# Varying an antibody Fv against the Stress responsive A/B Barrel Domain protein

The target is the Stress responsive A/B Barrel Domain protein: MTEQTRRSFLGRLAKGAALGGLLLLPGQPASAGSAKKGFIHQVYFWLRKPENEQDKARLLEGLRMLSKVKTIREYHIGVPAGATRDVVDASYAISWMLVFKDKAAQDAYQVDPIHLKFVEEYSALWSKVVVYDSIAVE

The starting Fv, its heavy chain (HC) and light chain (LC) each numbered sequentially: VH: QVQLVQSGAEVKKPGASVKVSCKAFGYTSTPSLMHWVRQAPGQGLEWVGWITPEFGKTNYAQKFQGRVTMTRDTSISTAYMELSRLRSDDTAVYYCARRLIEEGGKLIWGQGTMVTVSS VL: DIQMTQSPSSVSASVGDRVTIACRASESIGTFLNWYQQRPGKAPQLLIYAASYLASGVPSRFSGSGSGTDFTLTINSLQPEDFATYYCQQAYTTSPTFGGGTKLEIK

A model of the two together, with the target as the first chain:
Amino acid sequence: MTEQTRRSFLGRLAKGAALGGLLLLPGQPASAGSAKKGFIHQVYFWLRKPENEQDKARLLEGLRMLSKVKTIREYHIGVPAGATRDVVDASYAISWMLVFKDKAAQDAYQVDPIHLKFVEEYSALWSKVVVYDSIAVE
Amino acid sequence: QVQLVQSGAEVKKPGASVKVSCKAFGYTSTPSLMHWVRQAPGQGLEWVGWITPEFGKTNYAQKFQGRVTMTRDTSISTAYMELSRLRSDDTAVYYCARRLIEEGGKLIWGQGTMVTVSS
Amino acid sequence: DIQMTQSPSSVSASVGDRVTIACRASESIGTFLNWYQQRPGKAPQLLIYAASYLASGVPSRFSGSGSGTDFTLTINSLQPEDFATYYCQQAYTTSPTFGGGTKLEIK
Repeated sequence: MTEQTRRSFLGRLAKGAALGGLLLLPGQPASAGSAKKGFIHQVYFWLRKPENEQDKARLLEGLRMLSKVKTIREYHIGVPAGATRDVVDASYAISWMLVFKDKAAQDAYQVDPIHLKFVEEYSALWSKVVVYDSIAVE
Repeated sequence: QVQLVQSGAEVKKPGASVKVSCKAFGYTSTPSLMHWVRQAPGQGLEWVGWITPEFGKTNYAQKFQGRVTMTRDTSISTAYMELSRLRSDDTAVYYCARRLIEEGGKLIWGQGTMVTVSS
Repeated sequence: DIQMTQSPSSVSASVGDRVTIACRASESIGTFLNWYQQRPGKAPQLLIYAASYLASGVPSRFSGSGSGTDFTLTINSLQPEDFATYYCQQAYTTSPTFGGGTKLEIK
């Protein structure tokens, strides 16, 4: 739903009964936007030493550095959320999710000096990495 | 298993150029650097530069700026290192090496290519 | 480029001995320091990464320590297969550099 984006903007405008102002706003929400047409890059890391908190903190440090690449539209750094259902794979240590405008932005990220440094300097921390790349169908 | 196989030994005269190839077998999905490292007889390891085979971006050691060119042909999974204006002190074994990012960044090496520059 | 200085350049030792090899970086590299073992006629093999973490399959008689500019590789109770040349290499920048190497010879 694009309603959240419109509600965010309109929440500030919906103060009072100024809904007439809403009708005067450009009606084409950038619902065309952005994340729905984007390129999603999802990465899951398994640490070589899964219970080592220093290694985990070090990987997080690297990801915070990596989050500064300018072509990244949005990012999320996560851990398993604690769900125990059989279909939930909670075996990874850290998740790294990125939203890019398009494939070209993702390609630029791959060769960005910050990304190259990250791969060279932090990859010894993990035993396994899995990547899921996707583009929008709707 | 990822494996790097290099071209055969070369004998060159001073002033000539040499182009060494490095073909990758076994696919990795994460782009990474292909390093070139050389070792003169009885000497230590010396980093020459790297290329991102997927994108063609390069970085060369300052010592080799202006004499080395790294290229690739993605259609045959092959990287190249060309060293020009050869000198006798360029005599060395030249290795390609690549990190296996999905396997904790383990560096795998080609078998080496001996380049002999004889005056 | 970051310069890496190894010492000693060579050492003679006997099976069962303890050996310590030093590596110094020209500027702080944190713990981004690798150690490689190279046997004659072979490509180098990763021994230690991140200054102190053993690579897969490396025996526990190998250990690494240090941070910043000063690093040490220690081999406890040398075995016949440990006679090789050892290199440190900074992994702090995308322009890695190697130390000059330490040749470990059987006495």

All structures and outcomes here are computed predictions, with no binding measurements behind them.

## 1. HC W50L and HC G104Y

HC W50, in CDR-H2, rests against target L116, while HC G104, in CDR-H3, forms backbone-to-backbone hydrogen bonds with target A124 and W126. With both mutated, the modelled interface deteriorates sharply, and the start remains the running best.

No reliable binding arrangement emerges. Leucine may cover L116 too thinly, or tyrosine may distort a backbone that depends on glycine's flexibility.

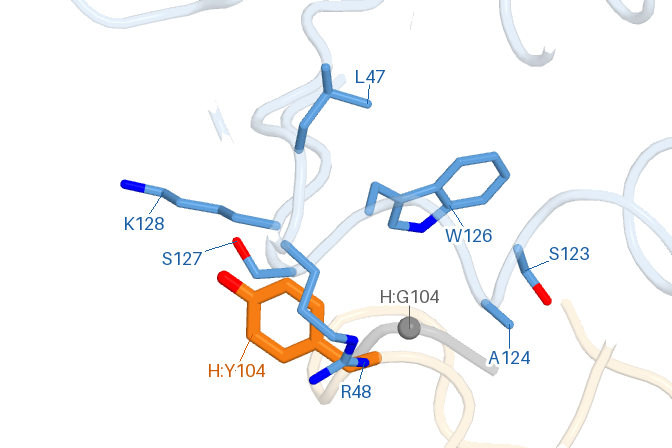
HC G104Y, overlaid on the earlier design's pose near target R48, A124 and W126, with the old residue gray, the new one orange and the target blue. Here and below, any dashes link polar atoms that lie close in one sampled model; the text counts only contacts that most of the models share.

## 2. HC G104Q and LC T31W

Glutamine replaces the glycine that pairs with target A124 and W126, and tryptophan replaces LC T31, a CDR-L1 residue hydrogen-bonded to target R58. The modelled interface deteriorates, so neither is kept.

The new contacts are uncertain. Both mutations add bulk where a small residue makes hydrogen bonds, and either could disturb that geometry.

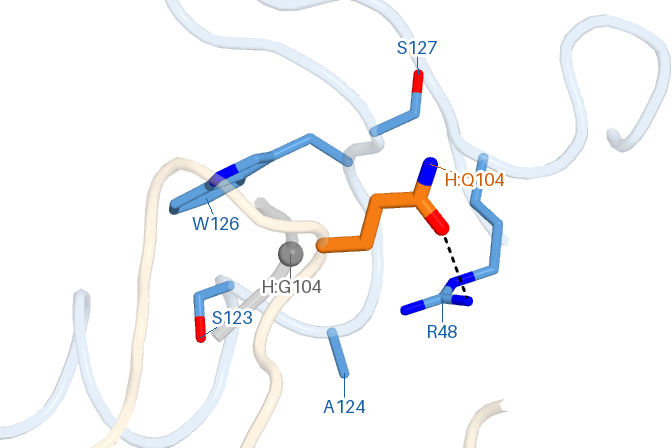
HC G104Q beside target R48, A124 and W126.

## 3. HC E103T and LC F32V

HC E103, in CDR-H3, only grazes target W126 and S127, whereas LC F32, in CDR-L1, lies against target R58, E121 and Y122. The pair brings a large deterioration in the modelled interface and is dropped.

The Fv cannot be placed with confidence. Losing the broad aromatic face of LC F32 seems the likelier cause, although the heavy-chain mutation may contribute.

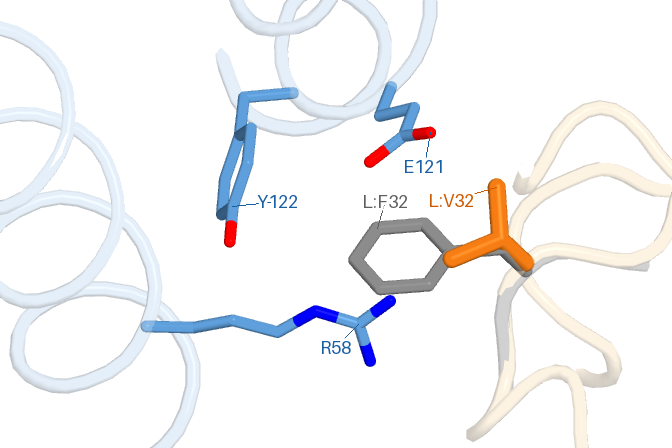
LC F32V, overlaid on the earlier design's pose, with target R58, E121 and Y122.

## 4. HC E102W

HC E102, in CDR-H3, makes only glancing contact with target strand residues S127, K128 and V129. With tryptophan here, the modelled interface improves, and this variant becomes the running best.

HC W102 packs against V129. A ring probably shields this nonpolar side chain better than a charged carboxylate can, and the gain comes even though HC R99 loses its salt bridge to target E120.

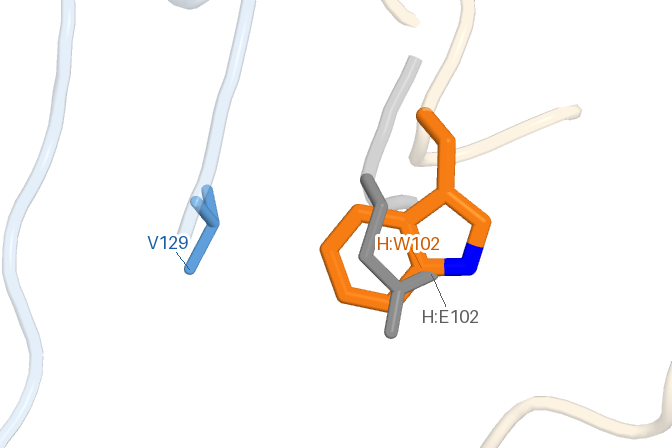
HC E102W next to target V129.

## 5. LC T31Y

Tyrosine takes the place of LC T31, the hydrogen-bond partner of target R58. The modelled interface deteriorates markedly, and threonine stays.

No dependable pose is predicted, and this mutation alone is responsible. Tyrosine retains a hydroxyl but carries it on a long, rigid ring, which may fit poorly beside R58.

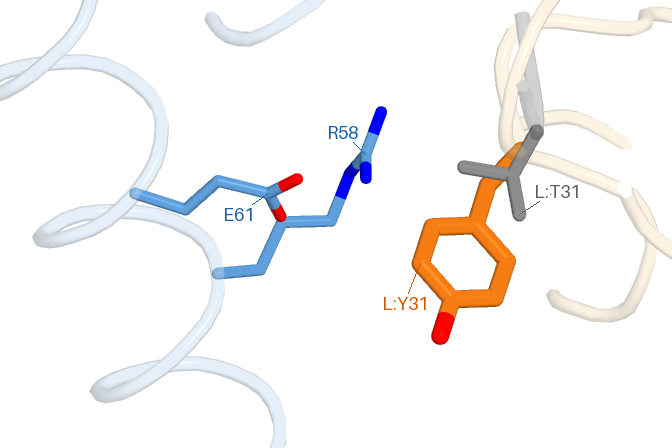
LC T31Y, overlaid on the earlier design's pose, near target R58 and E61.

## 6. HC T52Y and HC W102F

HC T52, in CDR-H2, touches target L116, and HC W102 covers target V129. Together the mutations improve the modelled interface, and both enter the running best.

HC Y52 keeps the L116 contact and extends to target V111, while HC F102 still meets V129. Elsewhere, LC N34 gains a hydrogen bond to target E121. Wider nonpolar coverage by the tyrosine is a plausible reason, but its effect cannot be separated from that of the smaller ring at HC 102.

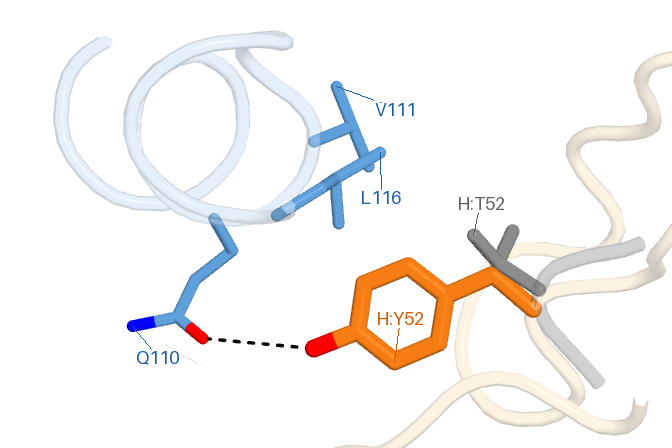
HC T52Y with target Q110, V111 and L116.

## 7. HC I101T and LC A91I

HC I101, in CDR-H3, packs against target V119 and W126, and its backbone hydrogen-bonds to W126. LC A91, in CDR-L3, sits against target E121. The modelled interface deteriorates severely, leaving the running best unchanged.

The prediction settles on no clear complex. Threonine may be too small and polar for the hydrophobic patch, and isoleucine may crowd E121.

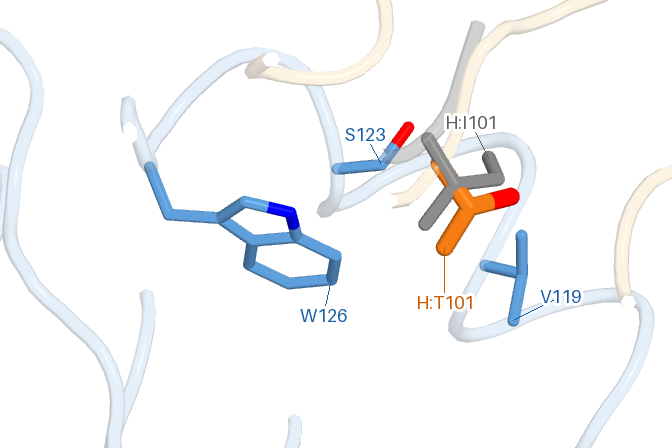
HC I101T among target V119, S123 and W126.

## 8. HC H35R and LC F32D

HC H35, in CDR-H1, hydrogen-bonds to target E120, and LC F32 now lies across target K117, E121 and Y122. A steep deterioration of the modelled interface follows, and both mutations are discarded.

Without a trustworthy pose, the reasons are conjecture. Aspartate removes the ring and puts negative charge near E121. Arginine complements E120 in charge but may be too long for the site.

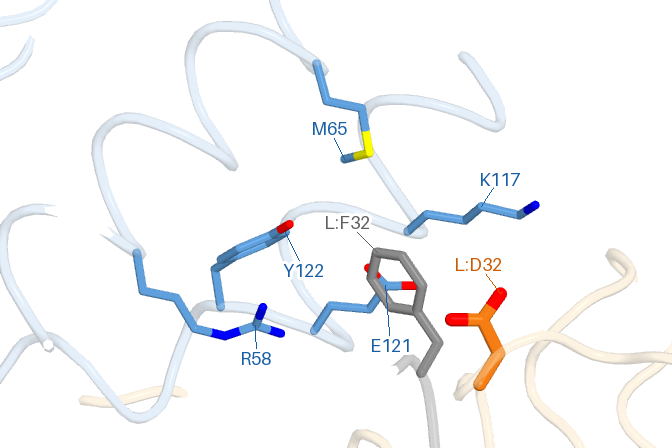
LC F32D with target K117, E121 and Y122.

## 9. LC F32H

Histidine replaces the phenyl ring that contacts target K117, E121 and Y122. The modelled interface deteriorates greatly, so phenylalanine is retained.

LC H32 still touches K117 and E121 and adds a hydrogen bond to E121, while HC R99 regains its salt bridge to target E120. However, the Y122 contact disappears, as do the hydrogen bonds from LC T31 to target R58 and from LC N34 to E121. The site appears to need a nonpolar ring, which also fits the valine and aspartate variants.

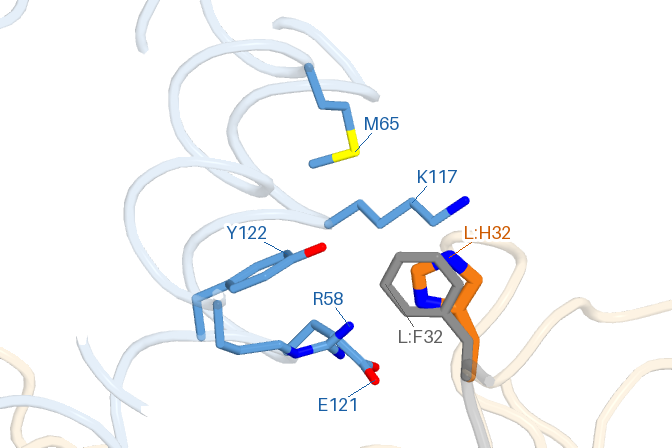
LC F32H with target R58, K117, E121 and Y122.

## 10. HC L33K and LC N34E

HC L33, in CDR-H1, leans on target L116 and E120, and LC N34, in CDR-L1, hydrogen-bonds to target E121. When both become charged, the modelled interface deteriorates sharply, and the running best stands.

The binding mode is unresolved. Glutamate would be expected to repel E121, and lysine may bury its charge against L116 instead of pairing with E120.

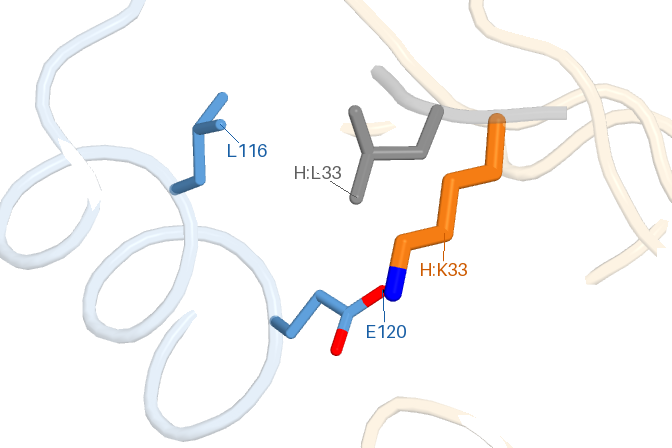
HC L33K beside target L116 and E120.

## 11. HC G105Q and LC T31S

The backbone of HC G105, in CDR-H3, hydrogen-bonds to that of target S123, and LC T31 bonds to target R58. This variant's modelled interface deteriorates heavily, and it is set aside.

No contacts can be assigned reliably. Glutamine may obstruct the close approach of the backbones. Serine keeps a hydroxyl and looks milder, but the loss of threonine's methyl group could also matter.

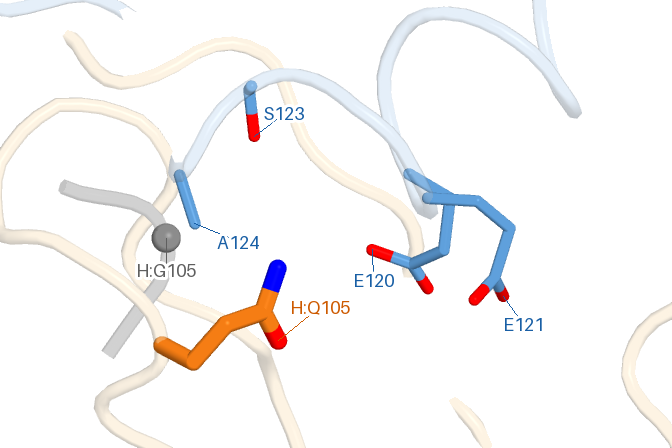
HC G105Q near target E120, E121, S123 and A124.

## 12. HC F102Y and LC A91T

HC F102 contacts target V129, and LC A91 contacts target E121. With a hydroxyl introduced at each, the modelled interface deteriorates, and neither mutation carries forward.

HC Y102 stays on V129, and LC T91 hydrogen-bonds to E121. Meanwhile LC N34 loses its bond to E121, LC T31 its bond to target R58, and LC F32 its packing with target Y122. The threonine may compete for E121 and unsettle its neighbors, though the variant does not isolate it.

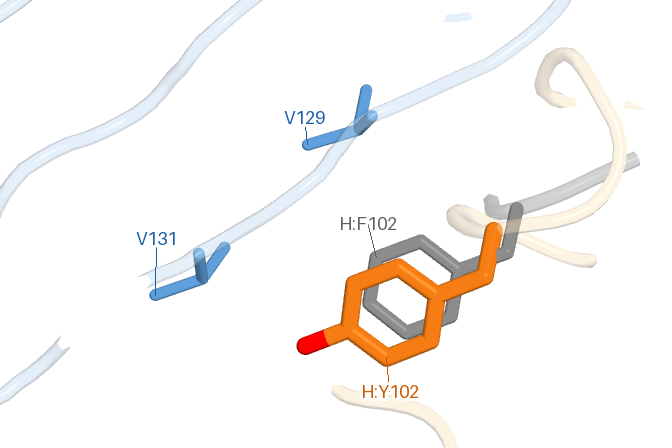
HC F102Y with target V129 and V131.

## 13. HC G105N and LC Y53L

HC G105 pairs with the backbone of target S123, while LC Y53, in CDR-L2, rests on target R58 and L125. The modelled interface deteriorates by a wide margin, so both original residues stay.

The Fv finds no convincing position. Asparagine may hinder the backbone pairing, or leucine may fail to span the surface that tyrosine covers.

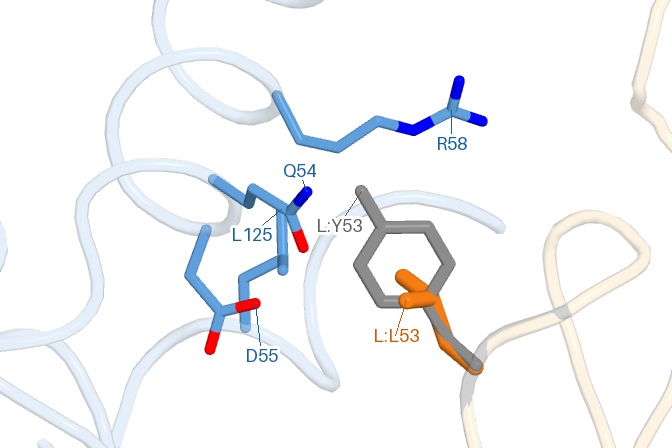
LC Y53L, overlaid on the earlier design's pose, with target D55, R58 and L125.

## 14. HC G105Q and LC Y92A

Both residues hydrogen-bond through their backbones, HC G105 to target S123 and LC Y92, in CDR-L3, to target K117. The result is a large deterioration of the modelled interface, and the running best holds.

The complex is too uncertain to inspect. Every variant replacing HC G105 fares much worse, which suggests that glycine matters there, but each also carries a light-chain mutation.

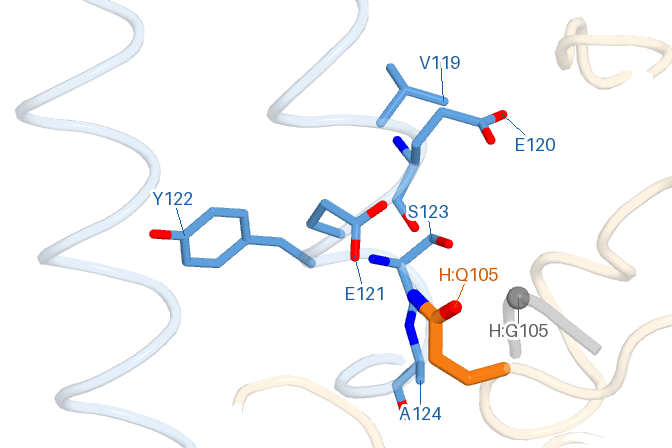
HC G105Q, overlaid on the earlier design's pose, along target V119 to A124.

## 15. HC S29R and HC S32I

In CDR-H1, HC S29 has no persistent contact with the target, and HC S32 only brushes target E120. The modelled interface improves, and both mutations join the running best.

HC I32 packs against target V119, while HC R29 still has no steady partner. HC Y52 gains packing with target Q110, although HC K57 loses its hydrogen bond to the backbone of target V111 and HC I101 its packing with target W126. Burying V119 is the likelier source of the gain; the contacts explain no role for the arginine, but do not exclude one.

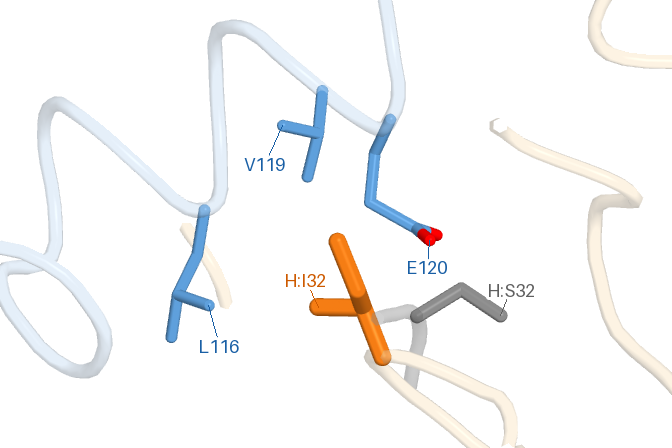
HC S32I with target L116, V119 and E120.

## The resulting design and what the target favors

Variant 15 is the best overall. It carries HC S29R, S32I, T52Y and E102F, and its modelled interface is confidently predicted and greatly improved over the start.

Its sequence is: VH: QVQLVQSGAEVKKPGASVKVSCKAFGYTRTPILMHWVRQAPGQGLEWVGWIYPEFGKTNYAQKFQGRVTMTRDTSISTAYMELSRLRSDDTAVYYCARRLIFEGGKLIWGQGTMVTVSS VL: DIQMTQSPSSVSASVGDRVTIACRASESIGTFLNWYQQRPGKAPQLLIYAASYLASGVPSRFSGSGSGTDFTLTINSLQPEDFATYYCQQAYTTSPTFGGGTKLEIK

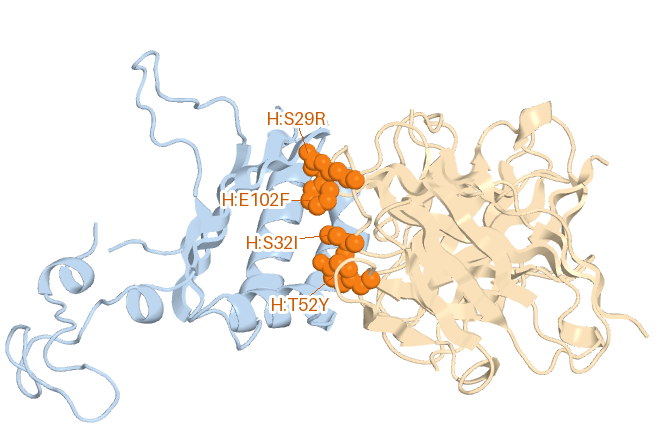
The whole final complex, with the target pale blue, the binder pale orange and the side chains that differ from the start as orange spheres.

The predictions favor nonpolar and aromatic heavy-chain residues over the target's hydrophobic side chains. HC L33, W50, Y52 and F55 together cover the helical surface around target V111 and L116, and HC I32 and I101 meet target V119. At HC 102, near target V129, a ring is preferred to glutamate, although that contact is not among the final model's main ones.

Around the acidic target residues, they favor HC H35 and R99 at E120, and neutral LC N34 with small LC A91 at E121. Aromatic LC F32 spans target K117, E121 and Y122, and LC Y53 covers target R58 and L125.

The clearest things to avoid are histidine at LC 32 and tyrosine at LC 31. Paired mutations also argue, less directly, against replacing the glycines at HC 104 and 105, shrinking HC W50 or I101, and putting charge at HC 33 or LC 34. In these predictions, a new hydrogen bond to E121 does not make up for disturbing the contacts around it.